Designing a nanobody against a Cytophaga DUF721 protein

The target is a DUF721 domain-containing protein from Cytophaga, possibly just one domain of it. Its site is mostly helical, with hydrophobic side chains lying among charged ones. Every structure and outcome here comes from computation, not from an experiment.

Target sequence: MYNKPERDFKRKKDSLSIGDAIENWMDQLRVRGKYKETYIIQNWEKIMGTPIAKRTTNLYIRNKKLYIHLSSAPLKHELNQSKHKVVELLNKASGDKVLEDVIFL

Starting nanobody: QVQLVESGGGLVQAGGSLRLSCAASGRTSSTEAMGWFRQAPGKEREIVGAIRRDDSPPYYADSVRGRVTISRDYAQNTVYLQMNSLKPEDTAVYYCAASIFSGGFAILNPSMYDYWGQGTQVTVSS

Backbone model:
């Protein structure tokens, strides 16, 4: 985040609405969410470990669900049995509740 | 399912040594990490050390660093905890555990381990 320019403190400041402040806050929350999603994808191997990462062929997030394509059917089966732990691990690693679910393909 | 059985616990005098064993059976091919944990009466379970299936160095907790060594016998599906220079504060029930996760955040966290042994008592007398 770069330095914000100093705002006009006089009469113009008094005209700022609560609605403007809420929209700015909502924009900041939206940007933070996208950053945390990117962190999960960029740090996949660090979070999940090399064996899982080497067997991951595709990885993307849609509607707060992480879609994980795996090249190993036994691994897919094992991870499906631990879906809740995977969601917990990923959200803890990102520092936010970014994901609602994981889908293994 | 993975089944884990610890053995080798017992009574030992301070300064002594013990070697704990953790025999794994069942579908062990999916387990990527094995951890040793201990729990003293009235305390929470704490990590002692962990080893990954790959060649990465084992992790050791600061409280035991330099006094323990974790090794593996792949033919027997067994992981060992060699403990030397034992102190009374090492008295605890020792558990082995296995996880499908080998990432750095996961191996230190007991909640990421799916399979646990029943534990073996280690008592160190002064």
């Amino acid at each position: 985040m770069y330095n914000k320019p100093e705002r006009d403190f006089k009469r113009k400041k008094d005209s700022l609405s609560i609605g403007d402040a809420i929209e700015n806050w909502m924009d900041q929350l939206r940007v933070r969410g996208k950053y945390k999603e990117t962190y999960i994808i960029q740090n996949w191997e660090k979070i999940m470990g090399t064996p899982i990462a080497k067997r991951t062929t595709n990885l993307y997030i849609r509607n707060k669900k992480l879609y994980i394509h795996l090249s190993s059917a036994p691994l897919k089966h094992e991870l499906n049995q631990s879906k809740h732990k995977v969601v917990e691990l990923l959200n803890k690693a990102s520092g936010d509740k970014v994901l609602e679910d994981v889908i293994f393909l | 399912q993975v089944q884990l059985v610890e053995s080798g616990g017992g009574l030992v005098q301070a300064g002594g040594s013990l070697r704990l064993s953790c025999a794994a059976s069942g579908r062990t091919s999916s387990t990527e990490a094995m951890g040793w944990f201990r729990q003293a009466p009235g305390k929470e379970r704490e990590i002692v050390g962990a080893i990954r299936r790959d060649d990465s160095p084992p992790y050791y907790a600061d409280s035991v660093r330099g006094r323990v060594t974790i090794s593996r016998d792949y033919a027997q599906n067994t992981v060992y905890l060699q403990m030397n220079s034992l102190k009374p504060e090492d008295t605890a029930v020792y558990y082995c555990a296995a996880s499908i996760f080998s990432g750095g955040f996961a191996i230190l966290n007991p909640s990421m381990y799916d399979y646990w042994g029943q534990g073996t008592q280690v008592t160190v007398s002064s």

Residues are numbered sequentially along each chain, not by an antibody scheme. At the start, the binder's CDR3 loop lies against target residues including Met48, Leu79, Lys85 and Leu89, while CDR1 reaches Pro51 and Glu78. Each variant is made from the working design, the best so far, and compared with it. All mutations are in the binder.

1. How would you characterise binding after phenylalanine 101 to aspartate with serine 102 to glycine? Prediction: impaired. The CDR3 residue Phe101 nestles among the target's Met48, Ile52, Leu79, Lys85, Val86 and Leu89, while Ser102 only grazes the surface. The variant cannot be placed reliably on the target. A charge probably suits this oily patch poorly, though the two mutations cannot be separated. Neither is kept.

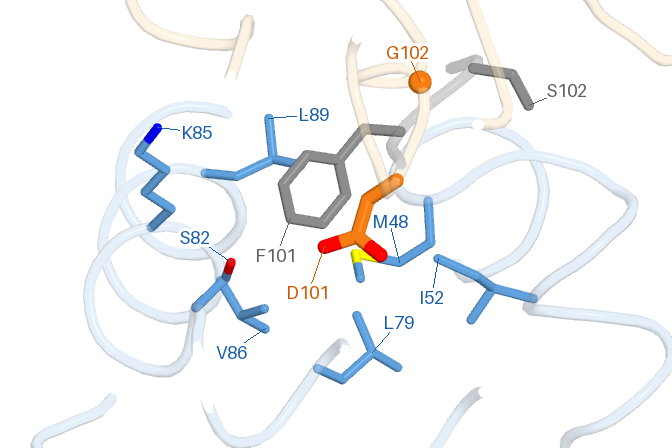
Phenylalanine 101 to aspartate and serine 102 to glycine, laid onto the earlier pose near target Met48, Leu79 and Leu89, with old side chains gray, new ones orange and target residues blue. In every panel, a dashed line is a polar contact in that particular model; the text follows the consensus of the predictions, so the two can differ.

2. What is the binding outcome of arginine 27 to histidine? Prediction: no meaningful shift. Neither side chain at this CDR1 position holds a lasting contact with the target, so there seems to be little to gain or lose. Arg27 stays.

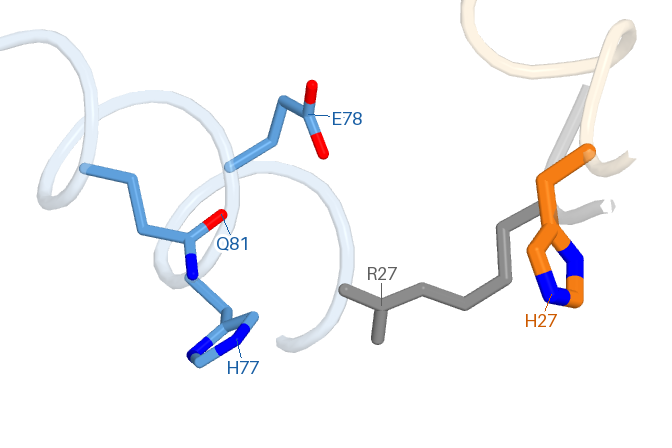
Arginine 27 to histidine, with target His77, Glu78 and Gln81.

3. If you tried asparagine 109 to aspartate, what would you anticipate for binding? Prediction: an improvement. In CDR3, Asn109 only brushes the target's Lys92. Aspartate has nearly the same shape but carries a negative charge, and it forms a salt bridge with that lysine, the likely source of the gain. Asp109 joins the working design.

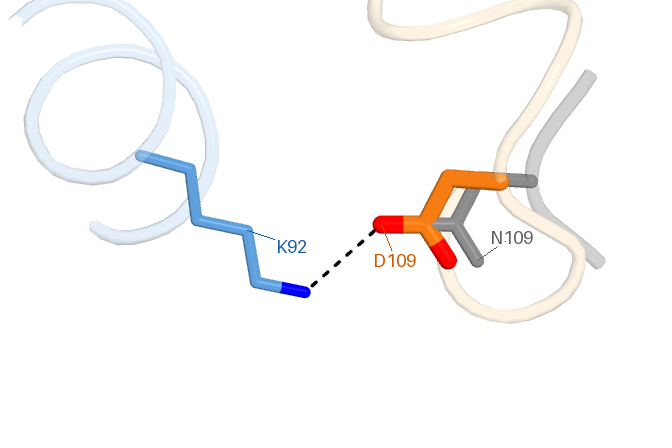
Asparagine 109 to aspartate, with target Lys92.

4. Good or bad for binding: serine 29 to phenylalanine with leucine 108 to arginine? Prediction: good, by a large margin. Ser29 in CDR1 has no lasting contact, whereas Phe29 lies against the target's Arg55, Leu75 and Glu78. Binder Arg27 and the Ser30 backbone also engage Glu78, although CDR3 gives up contacts with target Lys46, Ile52 and Ala93. Position 108 in CDR3 has no lasting contact either way. The ring is the more visible explanation, but the result belongs to the pair, and both are carried forward.

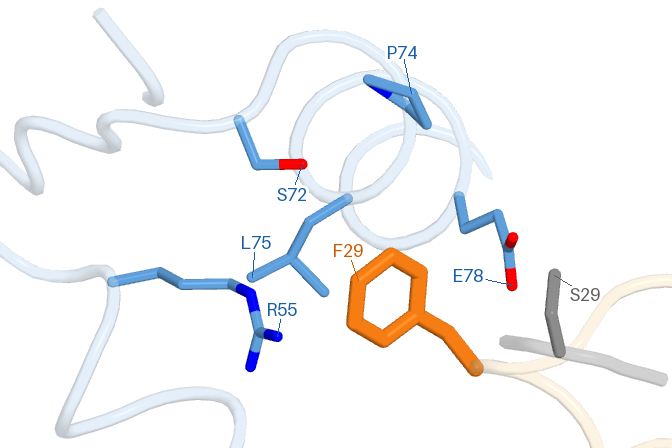
Serine 29 to phenylalanine, with the old binder laid onto the new pose beside target Arg55, Leu75 and Glu78.

5. Is glycine 103 to serine expected to be affinity-enhancing, affinity-reducing or affinity-neutral? Prediction: strongly affinity-reducing. Gly103 in CDR3 skims the target from Lys46 to Gly49. Serine presses against Ile47 and hydrogen-bonds to its backbone, but binder Phe29 loses target Arg55, and Arg27 and the Ser30 backbone lose their links to Glu78. Making room for even a small side chain may shift the whole binder. Gly103 stays.

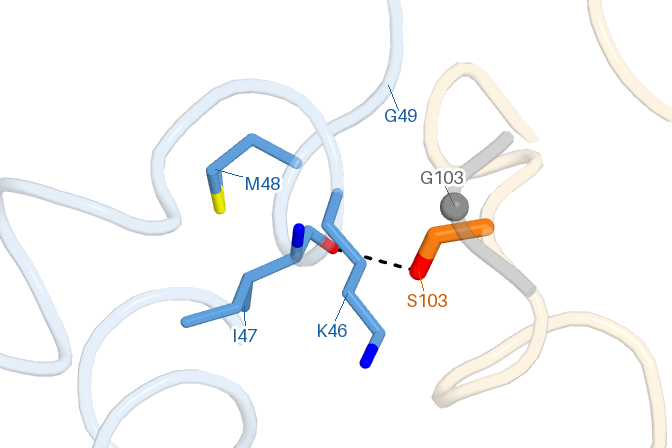
Glycine 103 to serine, with target Lys46, Ile47, Met48 and Gly49.

6. How would you characterise binding after serine 111 to glycine with methionine 112 to leucine? Prediction: greatly impaired. CDR3 position 111 keeps its backbone hydrogen bond to the target's Lys85, but Leu112 rests on Lys85 instead of reaching Glu88 and Leu89 as methionine does. At target Glu78, binder Tyr115 gains contacts while Arg27 and the Ser30 backbone lose theirs, and Asp114 brings a like charge close. The pair appears to reseat the binder unfavourably and is dropped.

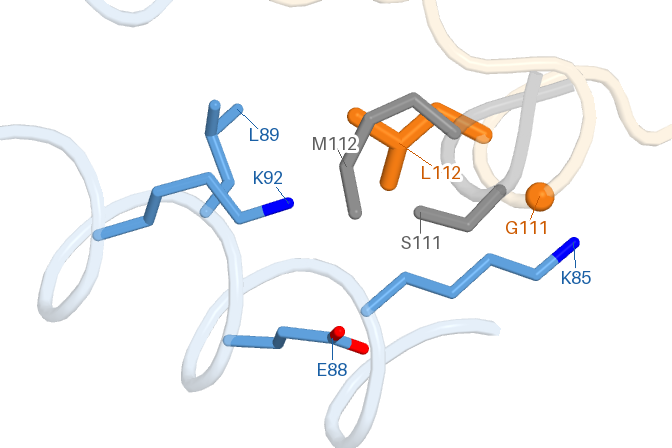
Serine 111 to glycine and methionine 112 to leucine, with target Lys85, Glu88, Leu89 and Lys92.

7. What is the binding outcome of threonine 31 to valine with glycine 103 to serine? Prediction: a large reduction. Position 31 in CDR1 has no lasting contact as either residue. Ser103 again bonds to the backbone of the target's Ile47 and now leans on Met48 too, while binder Phe29 loses Arg55 and Leu75. The result resembles serine alone, so valine offers no evident rescue. Neither is kept.

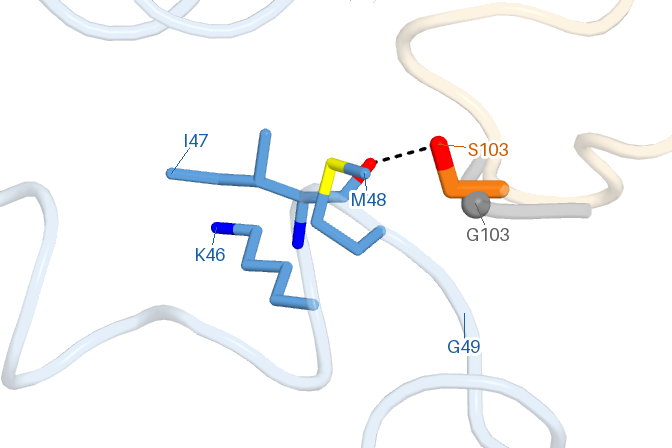
Glycine 103 to serine, with target residues Lys46 through Gly49.

8. If you tried serine 111 to tryptophan, what would you anticipate for binding? Prediction: a decline. The backbone bond to the target's Lys85 survives, and the large ring adds packing against Lys85 and Glu88. However, binder Met112 loses Glu88, and Phe105 loses Leu89 and Lys92. Tryptophan seems to gain its contacts at the expense of other CDR3 residues. Ser111 stays.

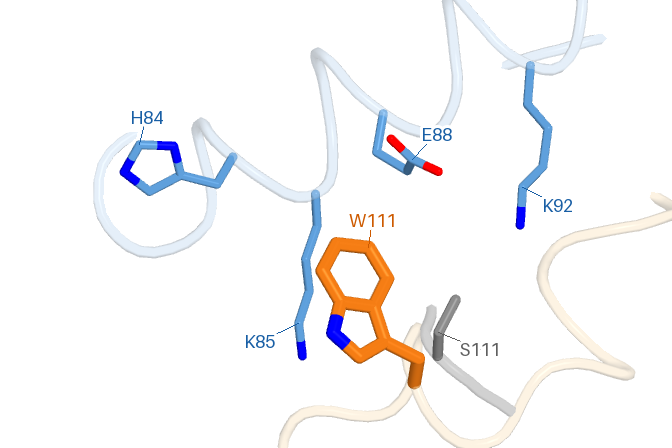
Serine 111 to tryptophan, with target His84, Lys85, Glu88 and Lys92.

9. Good or bad for binding: methionine 112 to leucine on its own? Prediction: bad. Leucine keeps the target's Leu89 but trades Glu88 for Lys85. As in variant 6, binder Asp114 approaches the like-charged Glu78, which loses its links to Arg27 and the Ser30 backbone. Methionine's longer, unbranched chain probably fits better. The milder loss here suggests that Gly111 adds to the cost in that pair. Met112 stays.

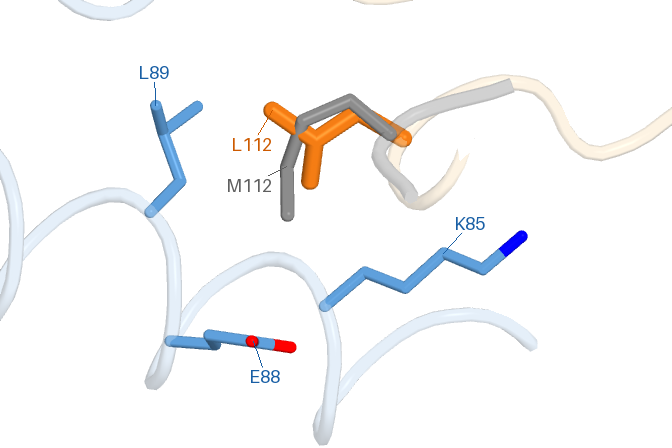
Methionine 112 to leucine, with target Lys85, Glu88 and Leu89.

10. Is alanine 33 to valine expected to be affinity-enhancing, affinity-reducing or affinity-neutral? Prediction: affinity-enhancing. Neither residue at this CDR1 position keeps contact with the target, and binder Tyr113 even loses a backbone hydrogen bond to target Lys85. The contacts do not explain the gain, though valine might brace the loops from within. Val33 joins the working design.

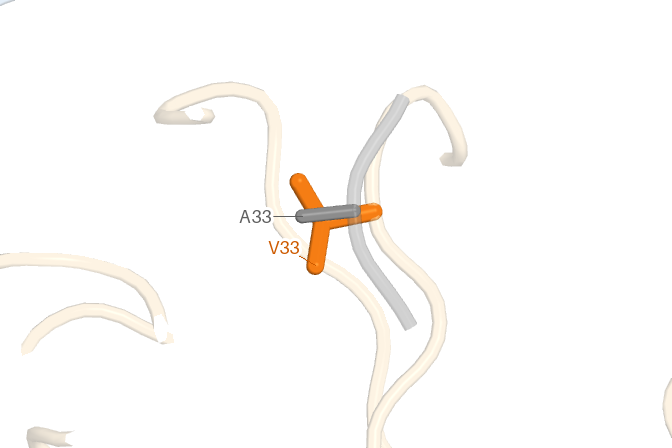
Alanine 33 to valine, with no target residue near enough to draw.

11. How would you characterise binding after glycine 103 to serine, now with Val33 in place? Prediction: greatly impaired. Serine once more turns a glancing contact into packing and a hydrogen bond with the target's Ile47, and the binder's Ser30 backbone again lets go of Glu78. An added hydrogen bond apparently cannot make up for losing glycine's small size or backbone freedom. The mutation is dropped.

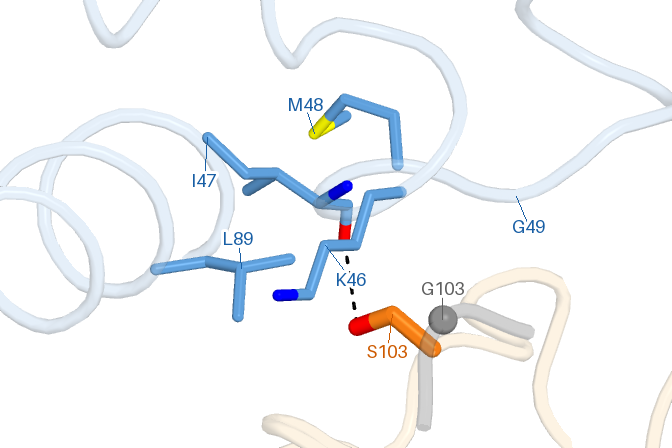
Glycine 103 to serine, with target Lys46 through Gly49 and Leu89.

12. What is the binding outcome of threonine 31 to valine with glycine 103 to serine in this working design? Prediction: a reduction. Val31 makes no lasting contact, and Ser103 bonds to the target's Ile47 as before. Binder Phe105 gains Lys46 and Ile47, but Phe29 loses Arg55, Leu75 and Glu78. The loss is milder than with serine alone, for reasons the contacts leave unclear. Neither mutation is kept.

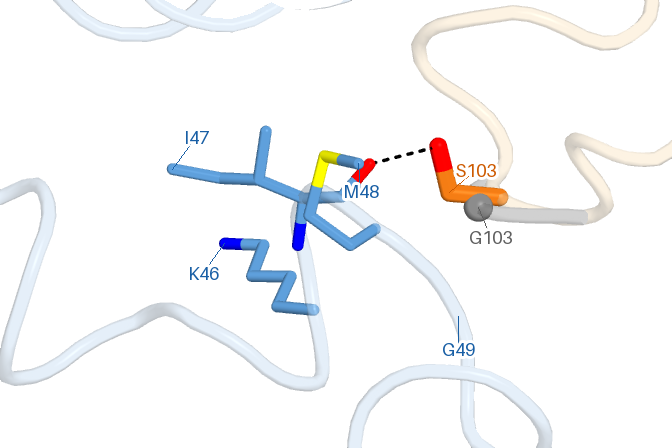
Glycine 103 to serine, beside target Lys46, Ile47, Met48 and Gly49.

13. If you tried glycine 104 to aspartate, what would you anticipate for binding? Prediction: essentially no change. Both residues at this CDR3 position only graze the target's Lys46, and no salt bridge forms. There seems to be room for a side chain here, but an opposite charge that does not pair up brings no benefit. Gly104 stays.

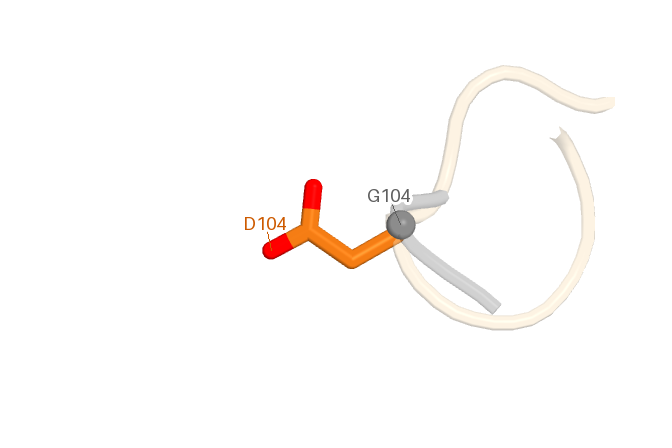
Glycine 104 to aspartate, with no target residue near enough to draw.

14. Good or bad for binding: aspartate 114 to leucine? Prediction: neither. Asp114 in CDR3 hydrogen-bonds to the target's Ser82 and forms a salt bridge with Lys85. Leucine keeps only the packing against Lys85, and binder Phe101 loses Leu79. Those polar bonds may be worth little overall, since a charged group must shed water to make them. Asp114 stays.

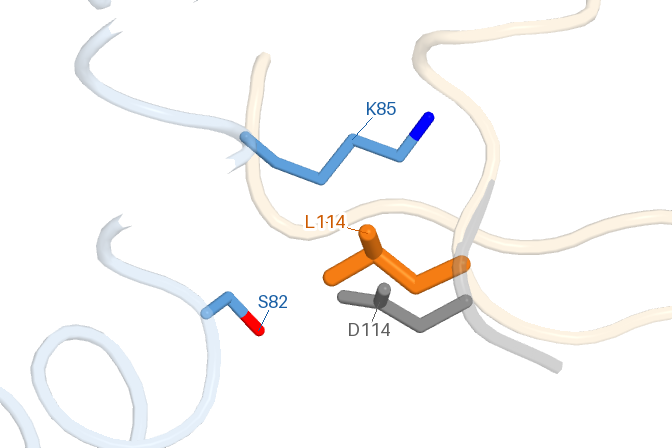
Aspartate 114 to leucine, with target Ser82 and Lys85.

15. Is phenylalanine 29 to leucine expected to be affinity-enhancing, affinity-reducing or affinity-neutral? Prediction: affinity-reducing. Phe29 spans the target's Arg55, Pro74, Leu75 and Glu78, while leucine reaches only Pro74 and Leu75. The binder's Ser30 backbone also loses its bond to Glu78, and Asp114 drifts toward that like charge. The patch seems to need the breadth of a ring as well as hydrophobicity. Phe29 stays.

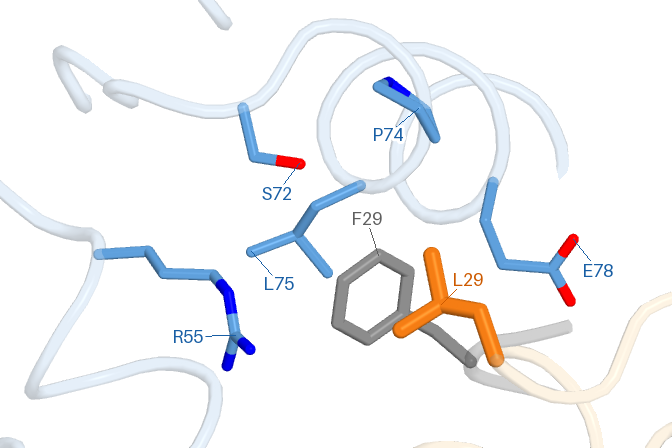
Phenylalanine 29 to leucine, with target Arg55, Pro74, Leu75 and Glu78.

16. How would you characterise binding after phenylalanine 29 to glutamine with phenylalanine 101 to valine? Prediction: greatly impaired. One ring covers the target around Leu75, and the other sits among Met48, Leu79, Val86 and Leu89. With a polar side chain at the first position and a small one at the second, no dependable pose emerges. Both patches probably lose their packing, but the cost cannot be apportioned. Neither mutation is kept.

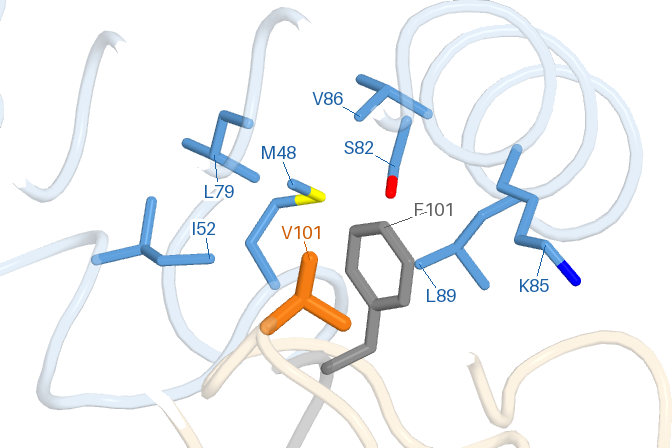
Phenylalanine 101 to valine, laid onto the earlier pose near target Met48, Leu79, Val86 and Leu89.

The best design overall is variant 10, carrying Phe29, Val33, Arg108 and Asp109. It is predicted to bind far better than the start, with a confidently modelled interface.

Final nanobody: QVQLVESGGGLVQAGGSLRLSCAASGRTFSTEVMGWFRQAPGKEREIVGAIRRDDSPPYYADSVRGRVTISRDYAQNTVYLQMNSLKPEDTAVYYCAASIFSGGFAIRDPSMYDYWGQGTQVTVSS

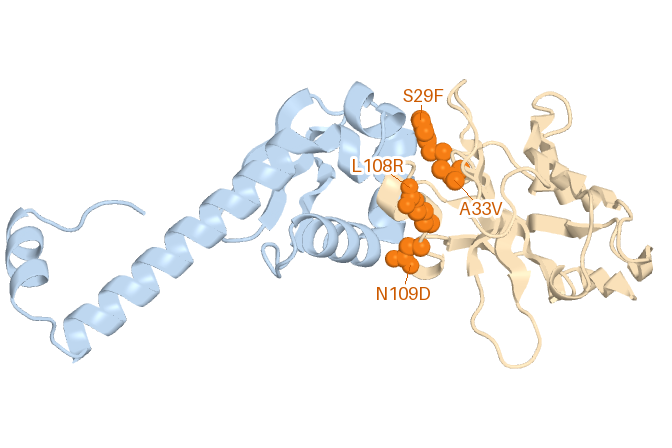
The whole final complex, with the target pale blue, the binder pale orange and the side chains that differ from the start as orange spheres.

What does this target want from a binder? The predictions favour two aromatic anchors: Phe29 across the target's Arg55, Pro74, Leu75 and Glu78, and Phe101 among Met48, Leu79, Lys85, Val86 and Leu89, although position 101 is only tested in pairs. They also favour an aspartate at binder position 109 facing target Lys92, a flexible methionine at 112 over Glu88 and Leu89, and glycine at 103 beside Ile47. Binder Ser30 hydrogen-bonds to target Glu78, and Phe105 and Ala106 cover Leu89, but these positions are untested. Val33 helps without a lasting target contact, while Arg108's own contribution is unknown. Binder positions 27, 104 and 114 tolerate the substitutions tried.

The predictions argue against shrinking the aromatic anchors or making them polar, and against serine at 103, tryptophan at 111 or leucine at 112. New contacts are repeatedly predicted not to pay when existing ones are lost elsewhere, particularly the hold of CDR1 around the target's Glu78.